An arginine near the end of a helix, beside the exposed edge of a β-sheet, marks this site on small ubiquitin-related modifier 1-B from Xenopus laevis. The binder is a 77-residue miniprotein. Every structure here is predicted, and every effect on binding is computed from those structures rather than measured.

Target sequence: MSDQEAKPSSEDLGDKKEGGDYIKLKVIGQDSSEIHFKVKMTTHLKKLKESYCQRQGVPMNSLRFLFEGQRISDHQTPKELGMEEEDVIEVYQEQTGG

Starting binder: VELKLPLDEDDDVIMYERLRANDGDTYLLWIYFYEKDGKYRYYLSLYDDEGNAELVHRGKADSPNEAYRYAQRYINQ

Computed backbone of the complex, before any changes:
Amino acid sequence: MSDQEAKPSSEDLGDKKEGGDYIKLKVIGQDSSEIHFKVKMTTHLKKLKESYCQRQGVPMNSLRFLFEGQRISDHQTPKELGMEEEDVIEVYQEQTGG
Amino acid sequence: VELKLPLDEDDDVIMYERLRANDGDTYLLWIYFYEKDGKYRYYLSLYDDEGNAELVHRGKADSPNEAYRYAQRYINQ
Repeated sequence: MSDQEAKPSSEDLGDKKEGGDYIKLKVIGQDSSEIHFKVKMTTHLKKLKESYCQRQGVPMNSLRFLFEGQRISDHQTPKELGMEEEDVIEVYQEQTGG
Repeated sequence: VELKLPLDEDDDVIMYERLRANDGDTYLLWIYFYEKDGKYRYYLSLYDDEGNAELVHRGKADSPNEAYRYAQRYINQ
């Protein structure tokens, strides 16, 4: 009749569309730290930046966050930036005038 | 394994990272902000020999850094 497996191709869950709106982003600091975030595609990335700064114990304005070489603004979202699962955000020290 | 996502919250952010204890065990720390009480909730799961993660500790904190410090103390007691 059929194999022992009625669905050998398994419901392809690779795209995660059934799991809702969240994607995983990797935030990599200059100290080689790697902190992962799950955020909604519509989340304002200010919340990610704040959470990261609070985890690191530094002020919000002390770091800049880059996606594909471009600075992330507070009101931008993963959807607006075209982010996908497992995308990387790089963190750098903000230069202060001095 | 599914993360327990905060329900009914727009703009929720879930932060997580792996922690290695001094004895070599690996834990998964995840932290999110619970708006109803204005506190961060954190959870620690321990990876077993089969790669499954089992929740072994949870708590509350006033910041993600504080949650991280509590987690470090727990895994290295």

The binder's first strand pairs with target His36 and Lys38, while its Met15, Glu17, Pro64, Asn65 and Tyr68 surround that arginine, Arg55. Each mutant is made from, and compared with, the best design so far, called the reference.

Problem. What happens when Pro64Gln puts a longer, polar side chain in the binder's helix?

Solution. The mutant is predicted to bind more weakly and is set aside. Proline rests against target Gln54 and Arg55, whereas glutamine hydrogen-bonds to target Ser51. Binder Met15 also loses Ser51, and binder Tyr40 its hydrogen bond to Gln54, so the new bonds apparently cost more than they return.

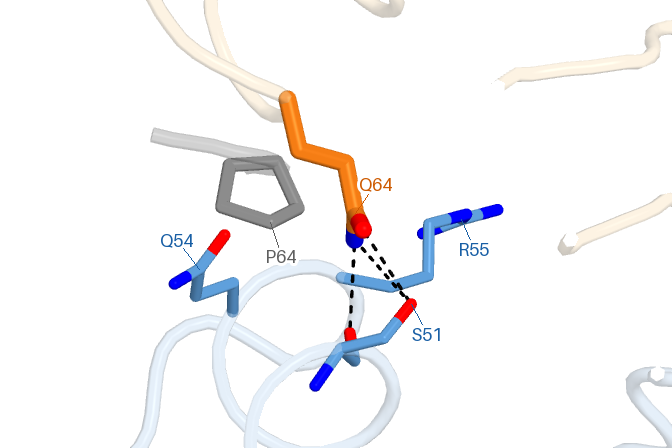
Pro64Gln beside target Ser51, Gln54 and Arg55, with the old side chain gray, the new one orange and target residues blue. Here and below, any dashes link polar atoms that lie close in one sampled model; the text counts only contacts that most of the models share.

Problem. How do two acids near target Arg55, Pro64Glu and Tyr68Asp, affect the complex?

Solution. Predicted binding is far weaker, and the reference stands. Both original rings lie against Arg55, and losing that packing may outweigh any charge attraction. The mutant cannot be placed reliably on the target, so its contacts are unknown.

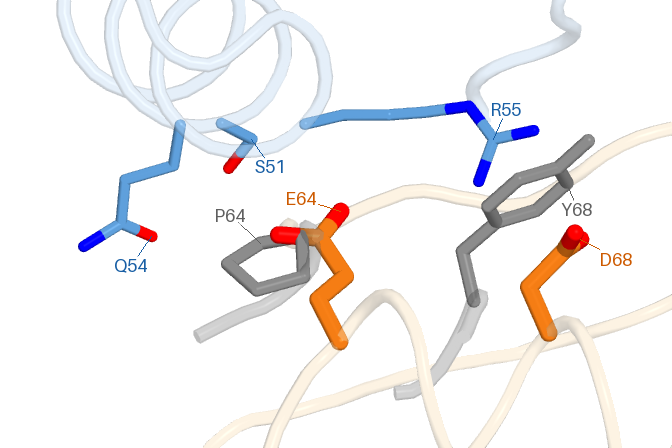
Pro64Glu and Tyr68Asp with target Ser51, Gln54 and Arg55.

Problem. What follows from trimming two side chains with Asp10Gly and Pro64Ala?

Solution. Predicted binding is about the same, so neither is kept. Binder loop residue 10 trades its salt bridge with target Lys40 for a backbone hydrogen bond. Alanine preserves proline's packing on target Gln54 and Arg55 and adds a backbone hydrogen bond to Gln54.

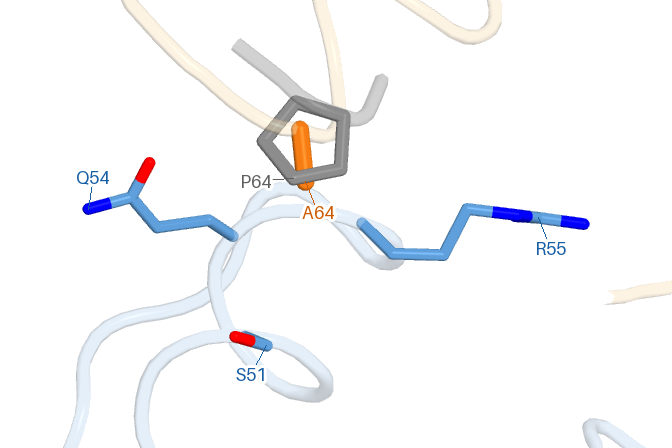
Pro64Ala with target Ser51, Gln54 and Arg55.

Problem. How does the binder fare with Met15Ser in its first strand and Tyr40Asn in its third?

Solution. It is predicted to bind more weakly, and both are dropped. Methionine spans target Ile35, Phe37, Ser51 and Arg55, between sheet and helix, but serine reaches only Phe37. Asn40 loses the tyrosine's hydrogen bond to target Gln54. Either loss could be responsible.

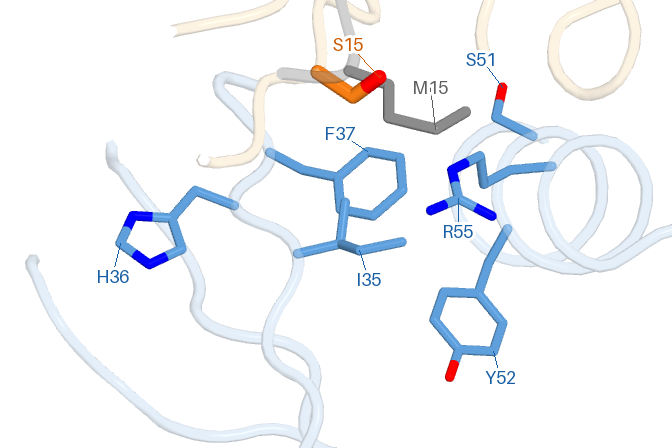
Met15Ser amid target Ile35, His36, Phe37, Ser51, Tyr52 and Arg55.

Problem. What do two aromatic rings, Asp11Tyr and Met15Phe, bring?

Solution. Weaker binding is predicted, leaving the reference in place. Phenylalanine touches the same target residues as methionine. Binder residue 11 leaves target Lys47 for a backbone hydrogen bond to target Tyr22, and binder Tyr40 loses Gln54. A rigid ring may fit the groove less well, but the loop mutation could equally be the cause.

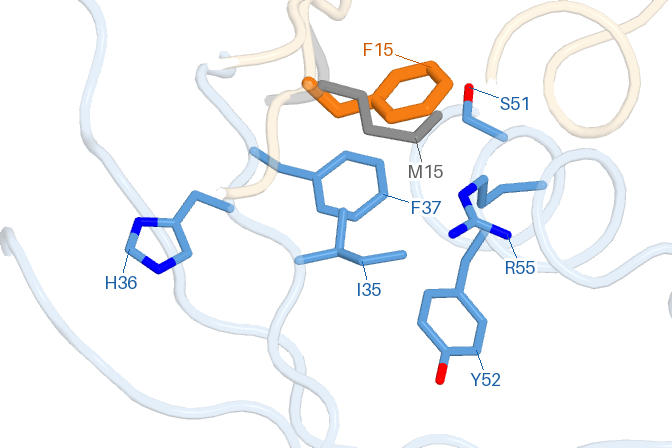
Met15Phe amid target Ile35, His36, Phe37, Ser51, Tyr52 and Arg55.

Problem. Asn65Leu exchanges an amide for a hydrocarbon in the binder's helix. What is the effect?

Solution. This mutant is predicted to bind more tightly and becomes the reference. Asparagine hydrogen-bonds to the backbone of target Arg55, while leucine lies against that residue. Arginine has a long aliphatic stem, and nonpolar contact here plausibly earns more than a hydrogen bond that competes with water.

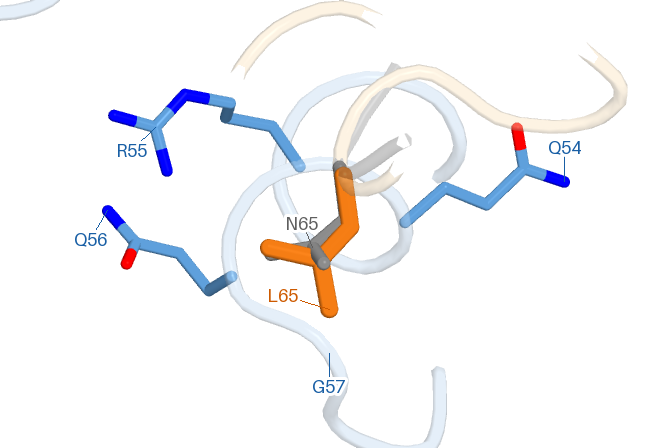
Asn65Leu with target Gln54, Arg55, Gln56 and Gly57.

Problem. With Leu65 in place, what does Pro64Ala do alone?

Solution. It makes no real difference to predicted binding, and proline stays. Alanine again covers target Gln54 and Arg55 and makes a backbone hydrogen bond to Gln54. A compact nonpolar residue seems sufficient, with or without the ring.

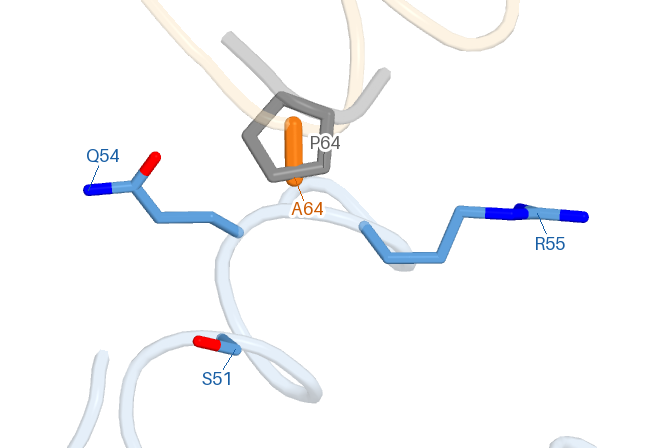
Pro64Ala near target Ser51, Gln54 and Arg55.

Problem. How does the binder's pairing strand respond to Ile14Gln?

Solution. Modelled binding is essentially unchanged, so isoleucine remains. Glutamine loses the packing against target Lys38 but retains the backbone-to-backbone hydrogen bond, which may matter more. The binder's N-terminus also picks up contacts with target Lys7 and Pro8.

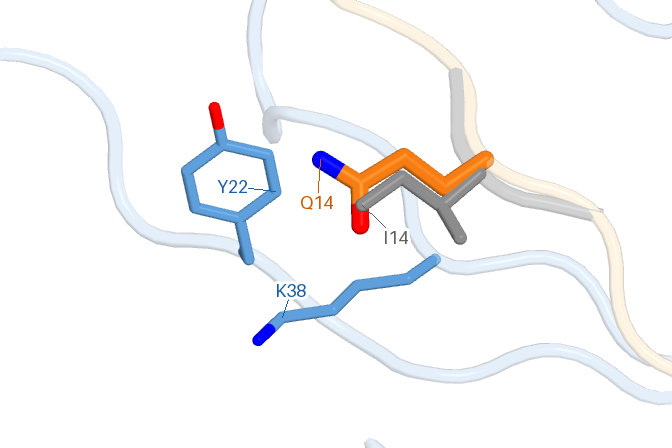
Ile14Gln with target Tyr22 and Lys38, the old binder laid onto the new pose.

Problem. What if Ser63Thr, just before the binder's helix, accompanies Pro64Ala?

Solution. The pair is predicted to bind about as well as the reference and is not adopted. Serine has no lasting contact with the target, and threonine only grazes Gln54. Alanine repeats its earlier contacts, so little changes locally.

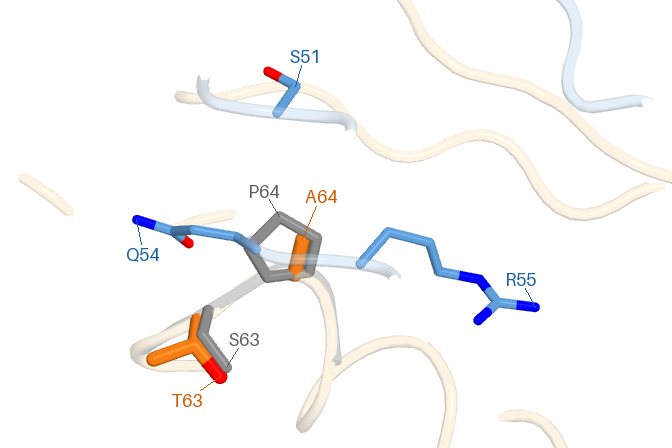
Ser63Thr and Pro64Ala with target Ser51, Gln54 and Arg55, the old binder laid onto the new pose.

Problem. What comes of two aspartates in the binder's first strand, Ile14Asp and Glu17Asp?

Solution. The mutant is predicted to bind far more weakly and is discarded. The pose shifts. Asp14 keeps the backbone bond to target Lys38 and gains a salt bridge with target Lys17, but loses isoleucine's packing. Binder Asp17, one carbon shorter than glutamate, loses the salt bridge to Arg55 and merely brushes target Glu34 and Ile35. Reach may matter as much as charge, though neither mutation is tested alone.

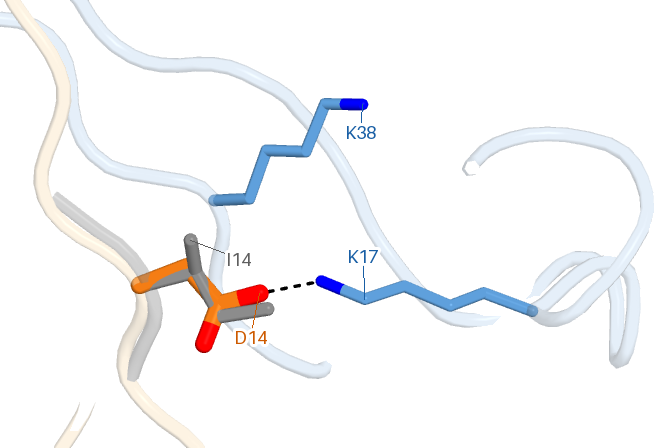
Ile14Asp with target Lys17 and Lys38, the old binder laid onto the new pose.

Problem. Asp10Met and Asp11Pro remove two charges from the binder's loop. How does this mutant compare?

Solution. Tighter binding is predicted, and both mutations enter the reference. Beforehand, in the Leu65 design, Asp10 has no stable partner and Asp11 scarcely reaches target Lys47. Now the pose shifts: Met10 lies against target Tyr22 and makes a backbone hydrogen bond to target Lys40, while Pro11 makes one to Tyr22. Binder Asp12 gains backbone pairing and a salt bridge with Lys40, plus contact with target Thr43. The two mutations together probably seat the loop better.

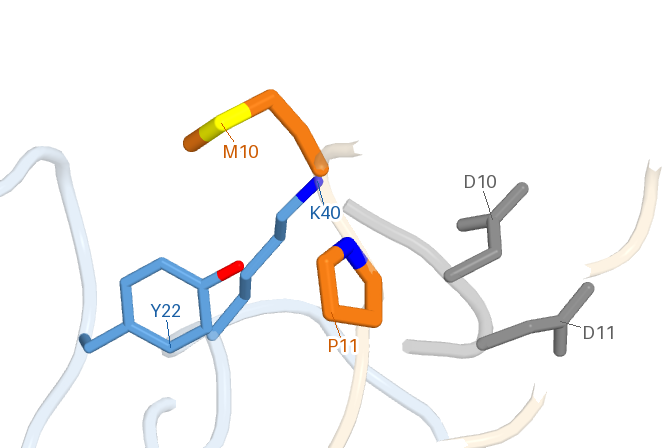
Asp10Met and Asp11Pro with target Tyr22 and Lys40, the old binder laid onto the new pose.

Problem. What results from combining Glu2Pro with Pro64Ala?

Solution. Computed binding stays about level, and the reference is retained. Binder residue 2 gives up a salt bridge with target Lys38 and instead touches the target's Asp12, while nearby binder residues meet the target's N-terminal stretch. These changes may offset one another. Ala64 behaves as before.

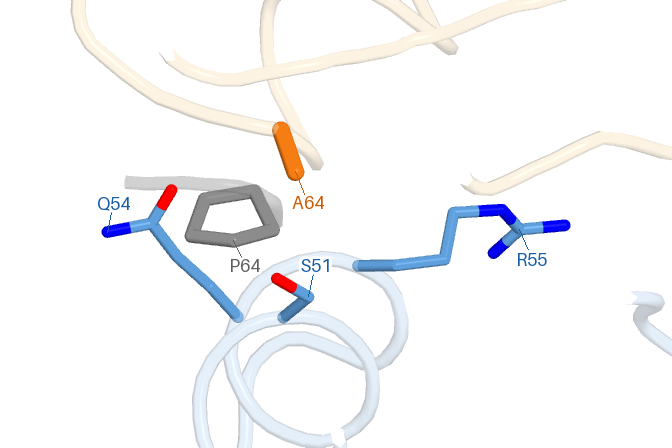
Pro64Ala beside target Ser51, Gln54 and Arg55.

Problem. Pro64Asp places a single short acid beside target Arg55. What does it do?

Solution. Binding is predicted to be much weaker, so proline is kept. Aspartate does form a salt bridge with Arg55 and still lies against it, but loses target Gln54. The contacts alone hardly explain so large a drop. Stripping water from a carboxylate in a snug position may cost more than the bridge repays.

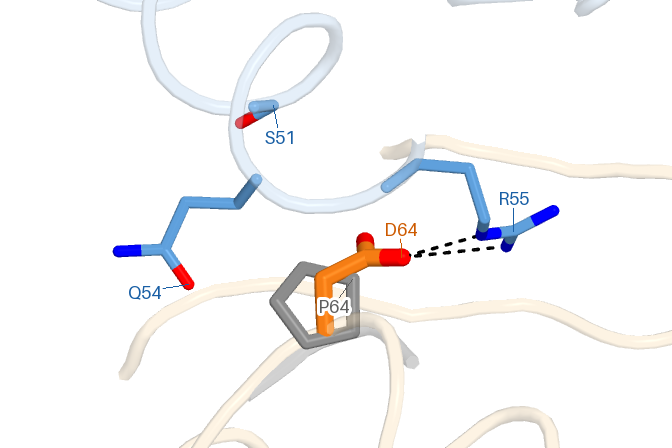
Pro64Asp with target Ser51, Gln54 and Arg55, the old binder laid onto the new pose.

Problem. What is the effect of Arg18Tyr in the binder's first strand with Leu28Val in its second?

Solution. The mutant is predicted to bind more tightly, and both are carried forward. Arg18 has no consistent target contact, whereas tyrosine settles against target His36, although binder Tyr16 loses target Phe37. Residue 28 makes no steady contact in either form. The new ring contact is the likelier explanation, but an indirect effect of valine cannot be excluded.

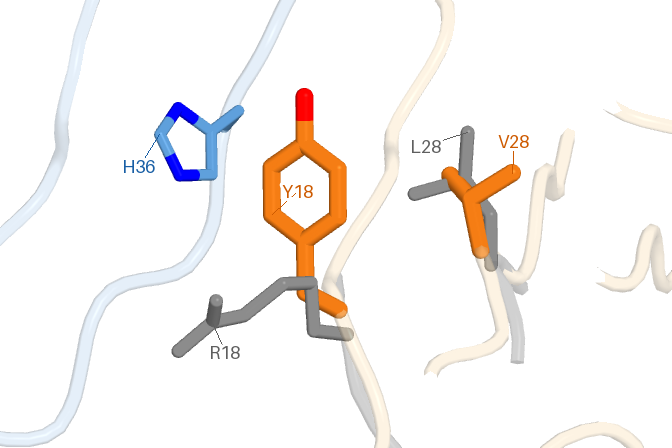
Arg18Tyr and Leu28Val with target His36.

This last reference is the best design overall. It carries Asp10Met, Asp11Pro, Arg18Tyr, Leu28Val and Asn65Leu, has a confidently modelled interface, and is predicted to bind far more tightly than the starting binder.

Final binder: VELKLPLDEMPDVIMYEYLRANDGDTYVLWIYFYEKDGKYRYYLSLYDDEGNAELVHRGKADSPLEAYRYAQRYINQ

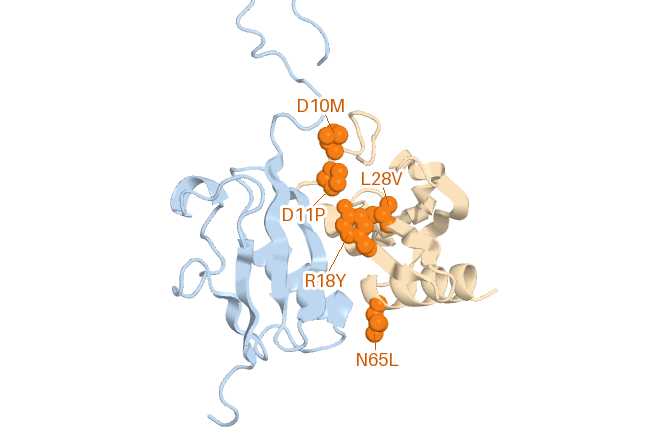
The final complex, target pale blue and binder pale orange, with side chains that differ from the start as orange spheres.

Against this target, the predictions favor a binder strand whose residues 12, 14 and 16 pair with the backbone of target Lys40, Lys38 and His36. Nonpolar Val13 and Met15 on that strand fill the groove around target Phe37. At one end, the favored loop has Met10 and Pro11 by target Tyr22, with acidic Asp12 bridging target Lys40 and Lys47. At the other, an aromatic residue 18 meets His36.

Around target Arg55, the predictions favor a compact proline or alanine at binder position 64, leucine at 65 and tyrosine at 68, with Glu17 supplying the salt bridge and Tyr40 hydrogen-bonding to target Gln54. They disfavor glutamine or an acid at 64, even where a new polar bond forms. Replacing Met15, Tyr40 or Tyr68, or shortening Glu17, also looks unfavorable, though that evidence comes only from double mutants.